The target was ribosome-binding factor A.

Target sequence: MSSIRQEKVGSLIKQELSMIFQREANMHYEGLFITVTQVRMSPDLGSAKIYLSFMAVKDPEEALKVVKKESNWTRRTLAGIIGKQVRRIPELNFYIDDSLDYYDAVEKALKG

Starting minibinder sequence: HPSEEPRRLLQEIYVLRAYFGLFLAENKGMERARAIYERFKKIDYEALPARELLRKVKEMRRLEQEIAEAQ

Computed backbone of the complex, before any changes:
Amino acid sequence: MSSIRQEKVGSLIKQELSMIFQREANMHYEGLFITVTQVRMSPDLGSAKIYLSFMAVKDPEEALKVVKKESNWTRRTLAGIIGKQVRRIPELNFYIDDSLDYYDAVEKALKG
Amino acid sequence: HPSEEPRRLLQEIYVLRAYFGLFLAENKGMERARAIYERFKKIDYEALPARELLRKVKEMRRLEQEIAEAQ
Repeated sequence: MSSIRQEKVGSLIKQELSMIFQREANMHYEGLFITVTQVRMSPDLGSAKIYLSFMAVKDPEEALKVVKKESNWTRRTLAGIIGKQVRRIPELNFYIDDSLDYYDAVEKALKG
Repeated sequence: HPSEEPRRLLQEIYVLRAYFGLFLAENKGMERARAIYERFKKIDYEALPARELLRKVKEMRRLEQEIAEAQ
């Protein structure tokens, strides 16, 4: 079970990575439409598992390779945005999430 | 707050609809997928509340996976 700090940092990273992927899609991610479905932090906050869903692609594994190729740039960009809010920037490990459970979770969270 | 932005959901729907249109134009033998796509074309998505948009996006993503498995 994750701690409150793991959840707080994970939510921050999810929010900021979502904005990075959307803003930089054409320049850095080959125009891919990327959704961050979940971020799970390690207990020491030294690494993050980033779960991604790719939309309108023929091969999600090839799309994942594009993201992995840009991993260093992605991490440095994230560092520039959240560097004052965390003691260190975690390593980013990317995975495909093709479950579609994300949309059910979002539907449950639709409250004012 | 994040998940309540209908504009993002509409963007997802329009991206998927365009993808299906292009894919089905190139792959004429997929009648089940084409029938589902024709139903998607008729919907006024801007009139739908966010919960309905989410359900429709999930339905479209399921069709996307079905198409990928057929290849």

All structures and binding outcomes here were computed, and none was tested by experiment.

## Variant 1: L16H

We began with L16H, in the binder's first helix, where leucine rested against target Met55. In this variant, predicted recognition of the target was far poorer than in the starting design, which remained our reference, meaning the best design so far. The model could no longer place the binder with confidence. Histidine is more polar than leucine and probably made a poor partner for the greasy methionine side chain.

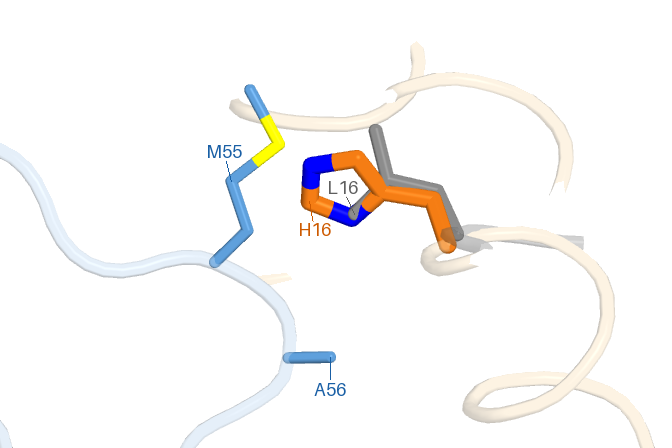
L16H beside target Met55 and Ala56, with the old side chain in gray, the new one in orange and target residues in blue. Throughout, dashed lines are the polar contacts of just the one model drawn; the text follows the consensus of the predictions, so the two can differ.

## Variant 2: A50Y

Over in the binder's third helix, A50Y replaced an alanine that just grazed target Leu110. The change sharply decreased predicted affinity, and we kept the reference. No reliable binding arrangement emerged, perhaps because a tyrosine ring needed much more room than the alanine's methyl group had occupied.

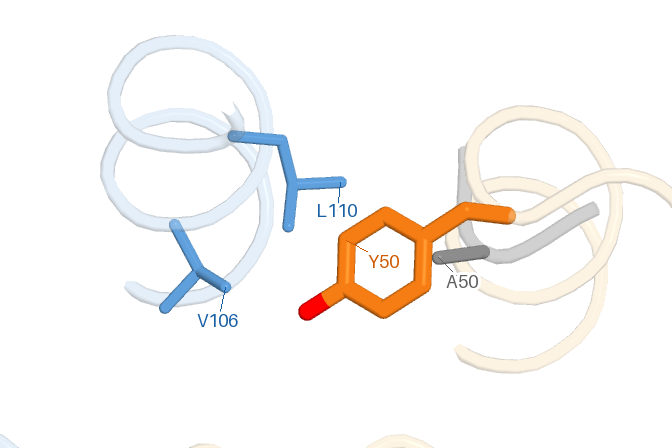
A50Y laid onto the reference pose, with target Val106 and Leu110.

## Variant 3: R62L+A68L

R62L+A68L put two leucines into the third helix. Binder Arg62 had only brushed target Leu100, and Ala68 had no consistent partner. Given this pair, the model expected improved binding, and the variant became the reference.

Leu62 still only brushed Leu100, but Leu68 now lay against target Lys58 and Pro60. Elsewhere, binder Leu54 gained contact with target Tyr103, while Arg51 and Arg55 lost their packing on target Glu107, and Arg55 its salt bridge as well. The added nonpolar contact at position 68 was a plausible explanation, though this variant could not separate the two edits.

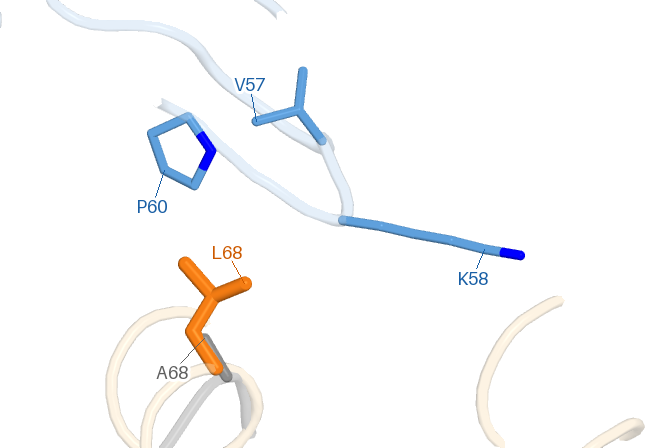
A68L with target Val57, Lys58 and Pro60.

## Variant 4: K58I

Both chains had a lysine at position 58, and K58I changed the binder's, which leaned on target Tyr103 and formed a salt bridge with Glu107. Checked in silico, it looked like a major downgrade and was dropped. The binder's placement became uncertain. Isoleucine could not pair with an acid, and its short, branched shape may also have fitted the tyrosine less well than lysine's flexible chain.

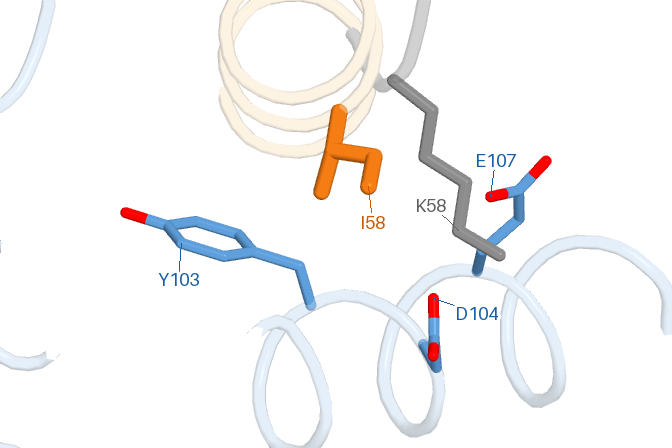
Binder edit K58I with target Tyr103, Asp104 and Glu107.

## Variant 5: K41R

K41R exchanged one positive residue for another in a binder loop that made no lasting contact with the target. Introducing it increased predicted affinity, so it joined the two leucines in the reference.

Arg41 did not engage the target either, but a salt bridge appeared between binder Glu26 and target Lys58. Any benefit was presumably indirect, and the contacts did not reveal how the loop edit produced it.

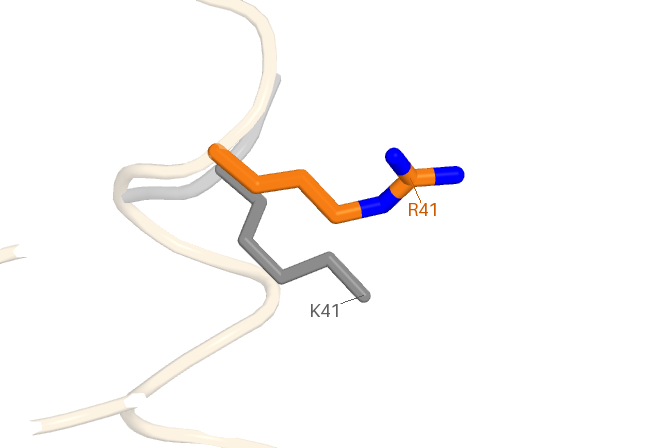
K41R, with no target residue near enough to be drawn.

## Variant 6: E5W

Near the start of the first helix, E5W replaced a glutamate that skimmed target Val106, Ala109 and Leu110. Modeled target engagement was greatly reduced relative to the reference, which stood. The model found no convincing complex. Those nonpolar neighbors might have seemed inviting for tryptophan, but its large ring probably did not fit at this edge of the interface.

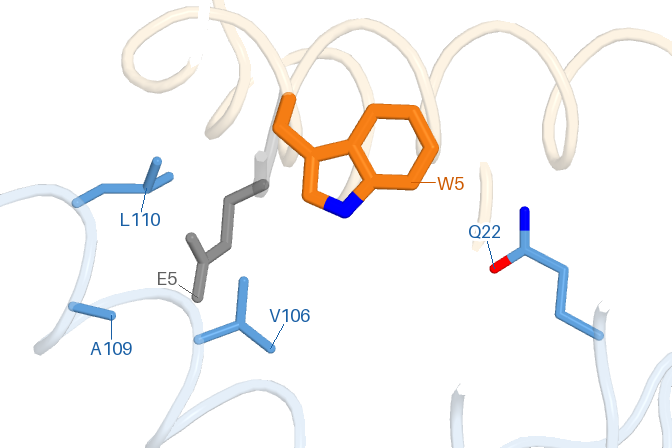
E5W laid onto the reference pose, with target Gln22, Val106, Ala109 and Leu110.

## Variant 7: L62D

L62D took us back to binder Leu62, which in the current reference sat against target Leu100. Predicted recognition was poorer in this variant, so leucine stayed.

Aspartate hardly reached Leu100, and the bridge from binder Glu26 to target Lys58 disappeared. A short, charged side chain was likely a worse neighbor for the target's leucine, and aspartate also tends to be less comfortable within a helix.

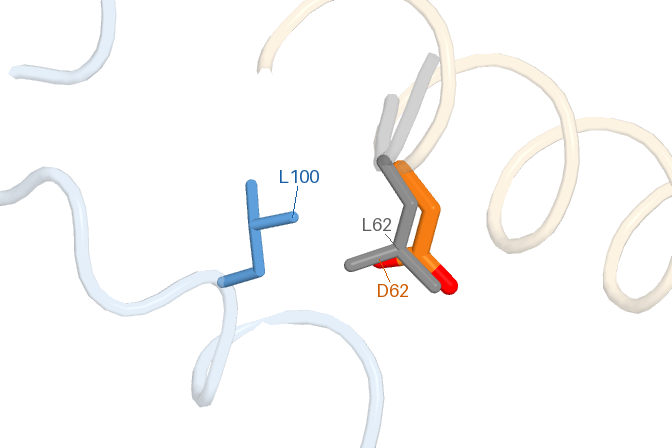
L62D with target Leu100.

## Variant 8: Q65M

One helical turn along, Q65M replaced a glutamine that hydrogen-bonded to the backbone of target Asp98 and touched Leu100. This change greatly decreased the binder's computed affinity and was not kept.

The binder shifted on the target, and Met65 ended up against Leu110. Binder Lys58 gained a salt bridge to target Asp104, but Glu26 lost its bridge, Ala50 left target Leu110, and Leu54 left target Tyr103. Methionine could not reproduce the amide's hydrogen bond, which may have helped hold the helix in register.

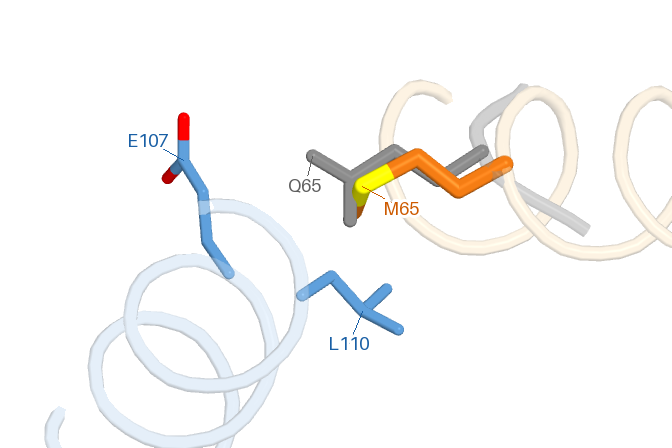
Q65M with target Glu107 and Leu110, the earlier binder laid onto the new pose.

## Variant 9: R61L

R61L altered the middle of the third helix. Binder Arg61 hydrogen-bonded to target Ser53, Tyr103 and the backbone of Phe54, while lying against Met55, Leu100 and Tyr103. Given leucine there, the model expected severely diminished binding, and arginine was retained.

No trustworthy pose remained. Leucine offered a nonpolar surface, but the site apparently also needed arginine's reach and the hydrogen-bond donors at its tip.

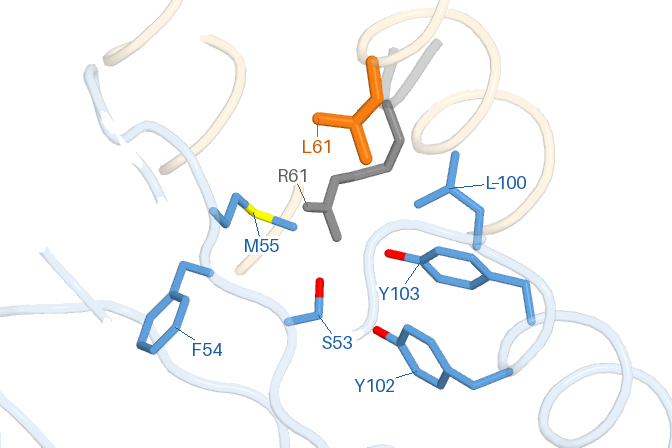
R61L laid onto the reference pose, with target Ser53, Phe54, Met55, Leu100 and Tyr103.

## Variant 10: R61I+Q65I

R61I+Q65I replaced both that arginine and the glutamine that reached target Asp98 and Leu100. In silico, the pair looked like a large downgrade, leaving the reference unchanged. The model could not settle on a complex. Neither isoleucine side chain could make hydrogen bonds, a likely cause, although the loss could not be divided between them.

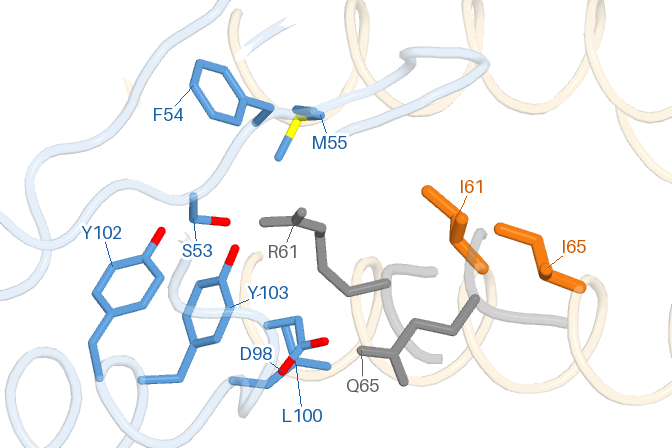
R61I+Q65I laid onto the reference pose, with target Ser53, Phe54, Met55, Asp98, Leu100 and Tyr103.

## Variant 11: R61I

R61I then came alone, changing the arginine that bonded to target Ser53, Phe54 and Tyr103 while leaving binder Gln65 in place. Introducing it steeply decreased predicted affinity, and it was set aside.

Again the binder had no dependable placement, so this edit sufficed without Q65I. Leucine and isoleucine had now fared alike, suggesting that hydrophobic packing could not stand in for the arginine's polar network.

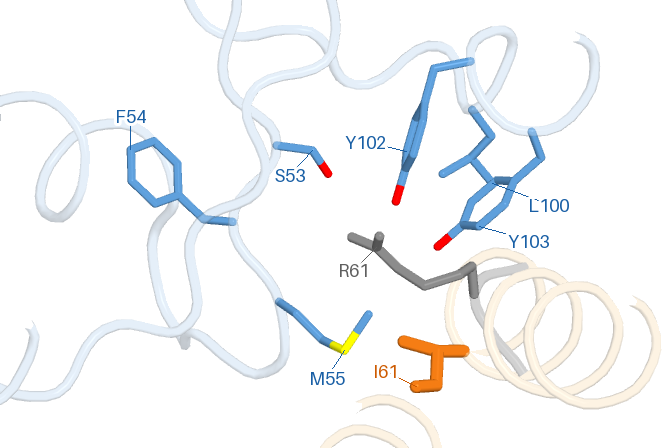
R61I laid onto the reference pose, with target Ser53, Phe54, Met55, Leu100 and Tyr103.

## Variant 12: P6E

P6E replaced a proline early in the first helix that had no regular contact with the target. Computed target engagement improved relative to the reference, and the edit was carried forward with K41R, R62L and A68L.

Glu6 found no steady partner either, although binder Arg51 gained a salt bridge to target Glu107. Replacing a rigid proline may have adjusted the start of the helix, but the contacts gave no direct explanation.

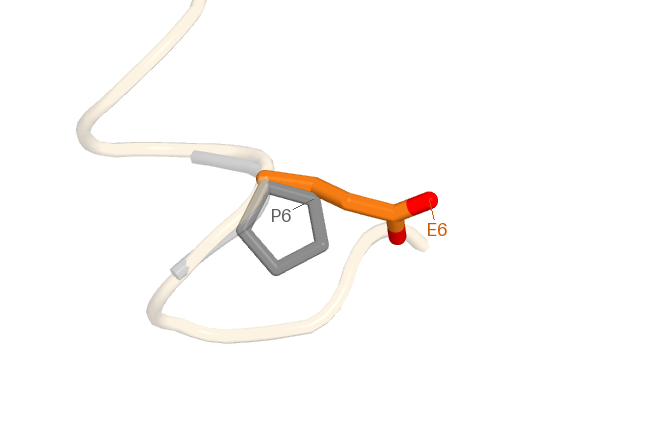
P6E, with no target residue near enough to be drawn.

## Variant 13: K58G

K58G removed the side chain of binder Lys58, which in this reference rested on target Tyr103 without a salt bridge. Predicted recognition was far poorer in the variant, and lysine stayed.

The model gave no clear docking arrangement. Glycine left nothing to cover the tyrosine and may have loosened the helix. Since there was no bridge to lose this time, lysine's value probably went beyond a single charge pair.

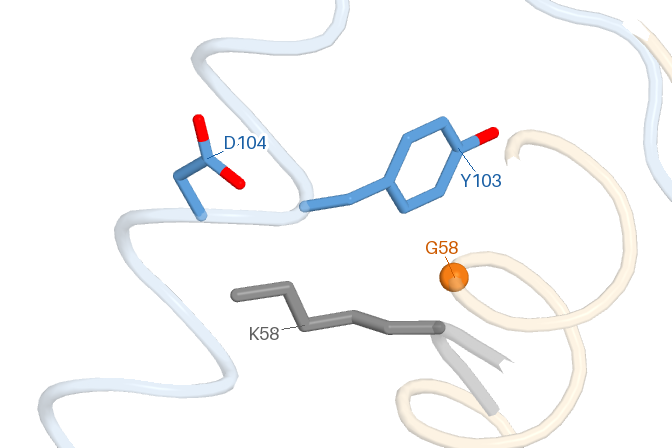
Binder edit K58G with target Tyr103 and Asp104.

## Variant 14: R8W+K58Q

R8W+K58Q involved both contacting helices. Binder Arg8 lay against target Phe33 and hydrogen-bonded to Thr35 and the backbone of Ile34, while binder Lys58 covered Tyr103. Together the changes greatly decreased modeled affinity, and neither was adopted.

The complex was poorly defined. Tryptophan probably could not reproduce arginine's hydrogen bonds, and glutamine lacked lysine's charge and some of its length. Either edit, or both, could have been responsible.

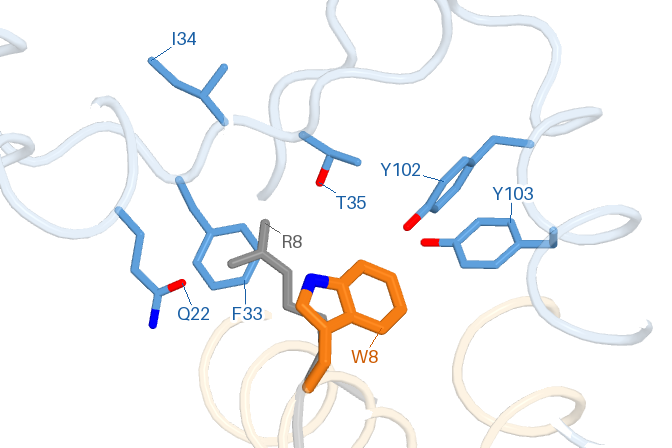
R8W laid onto the reference pose, with target Phe33, Ile34 and Thr35 among the residues drawn.

## Variant 15: K56R+L68A

K56R+L68A changed a binder lysine with no stable target contact and the leucine that lay on target Lys58 and Pro60. Given these edits, the model expected much diminished binding, so the reference held.

Neither Arg56 nor Ala68 kept hold of the target, although binder Arg61 added a hydrogen bond to target Tyr102. Losing the leucine's packing was the simplest reading, but a contribution from K56R could not be excluded.

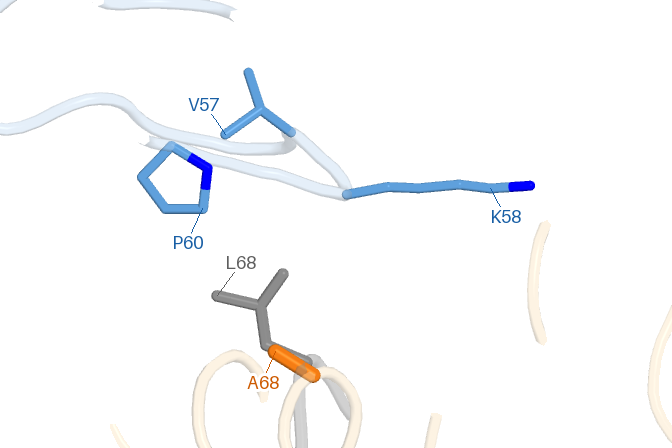
L68A with target Val57, Lys58 and Pro60.

## Variant 16: E64F

E64F replaced a third-helix glutamate that hydrogen-bonded to the backbone of Ala56, in a target loop. Checked computationally, it looked like a severe downgrade and went no further. The binder could not be positioned reliably. Phenylalanine had no oxygen to accept that bond, and its ring may also have crowded the loop.

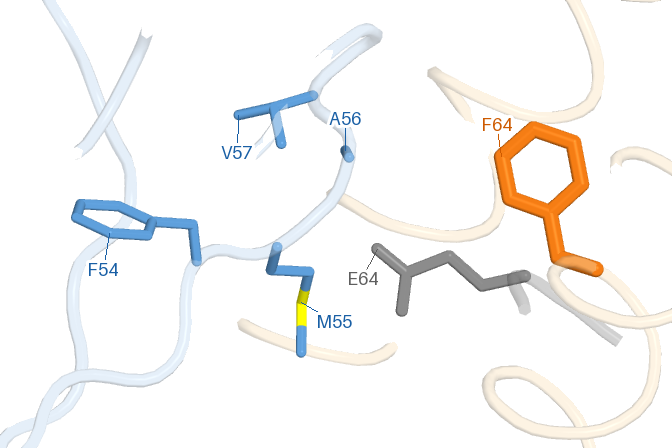
E64F laid onto the reference pose, with target Phe54, Met55, Ala56 and Val57.

## Variant 17: L54I

L54I swapped in an isomer at binder Leu54, which nestled among Tyr103, Val106, Glu107 and Leu110 on a target helix. Introducing it decreased predicted affinity, and we kept leucine.

Ile54 touched the same residues. Binder Arg51 gained packing on target Glu107 and Leu110, and Arg55 on Glu107, while binder Glu5 lost Leu110. These contacts did not readily explain the decline. Branching closer to the backbone may have made the fit less comfortable.

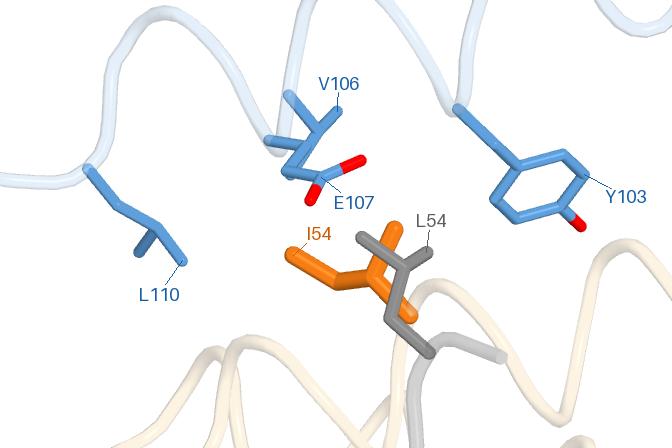
L54I with target Tyr103, Val106, Glu107 and Leu110.

## Variant 18: A50Y+L62I

A50Y+L62I changed binder Ala50, by now seated against target Leu110, and Leu62, which only glanced off target Leu100. Predicted target engagement fell far below that of the reference, and both edits were discarded.

No credible pose emerged. The effect of L62I was not isolated, but A50Y alone had behaved the same way in the starting design, making crowding by tyrosine the leading suspect.

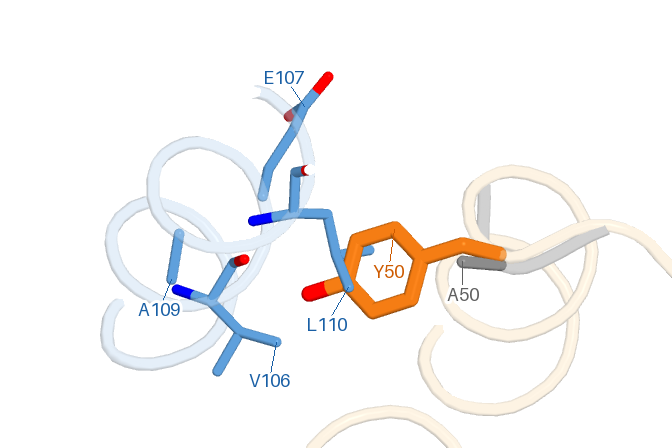
A50Y laid onto the reference pose, with target Val106, Glu107, Ala109 and Leu110.

## Variant 19: L68V

L68V shortened the binder leucine that spanned target Lys58 and Pro60. In this variant, predicted recognition was poorer than in the reference, so leucine remained.

Valine still met Pro60 but no longer reached target Lys58. This edit isolated position 68, and it supported the idea that the side chain needed enough length to cover both residues.

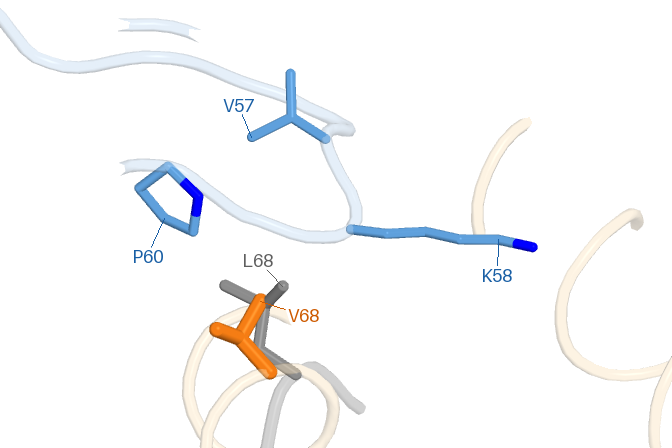
L68V with target Val57, Lys58 and Pro60.

## The overall design and the target's preferences

The best design carried P6E+K41R+R62L+A68L, and its predicted binding ranked far above that of the start.

Final sequence: HPSEEERRLLQEIYVLRAYFGLFLAENKGMERARAIYERFRKIDYEALPARELLRKVKEMRLLEQEILEAQ

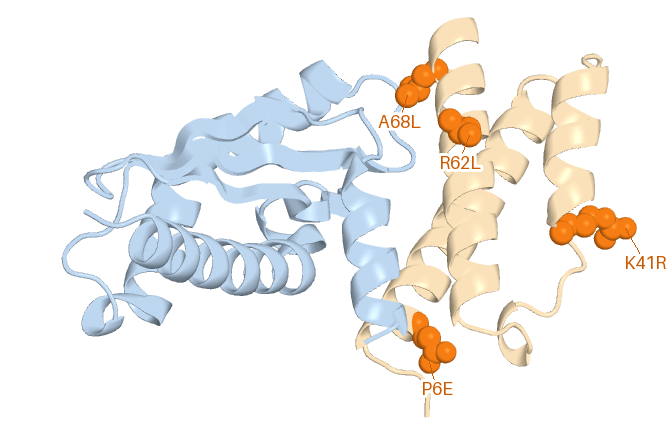
The whole final complex, with the target in pale blue, the binder in pale orange and the side chains that differ from the start as orange spheres.

So what did this target want? Along the binder's third helix, the predictions favored polar side chains able to make specific hydrogen bonds. Arg61 linked target Ser53, Phe54 and Tyr103, while Glu64 and Gln65 reached the target backbone at Ala56 and Asp98, respectively. They also favored a long, flexible lysine at binder position 58, over target Tyr103.

Around those residues, the predictions favored nonpolar side chains of suitable size and shape: binder Leu16 on target Met55, Leu54 against the target helix, a small Ala50 beside Leu110, and Leu68 across target Lys58 and Pro60. Leucine also fared better than aspartate at position 62. In the first helix, binder Arg8, Gln11, Glu12 and Val15 gathered around target Phe33, though none was tested alone. Away from the interface, binder Glu6 and Arg41 were preferred for reasons that remained unclear.

The predictions argued against putting large aromatic rings at binder positions 5 and 50, making position 16 polar, or shortening position 68. Most consistently, they argued against trading the hydrogen-bonding side chains at 61, 64 and 65 for hydrophobic ones.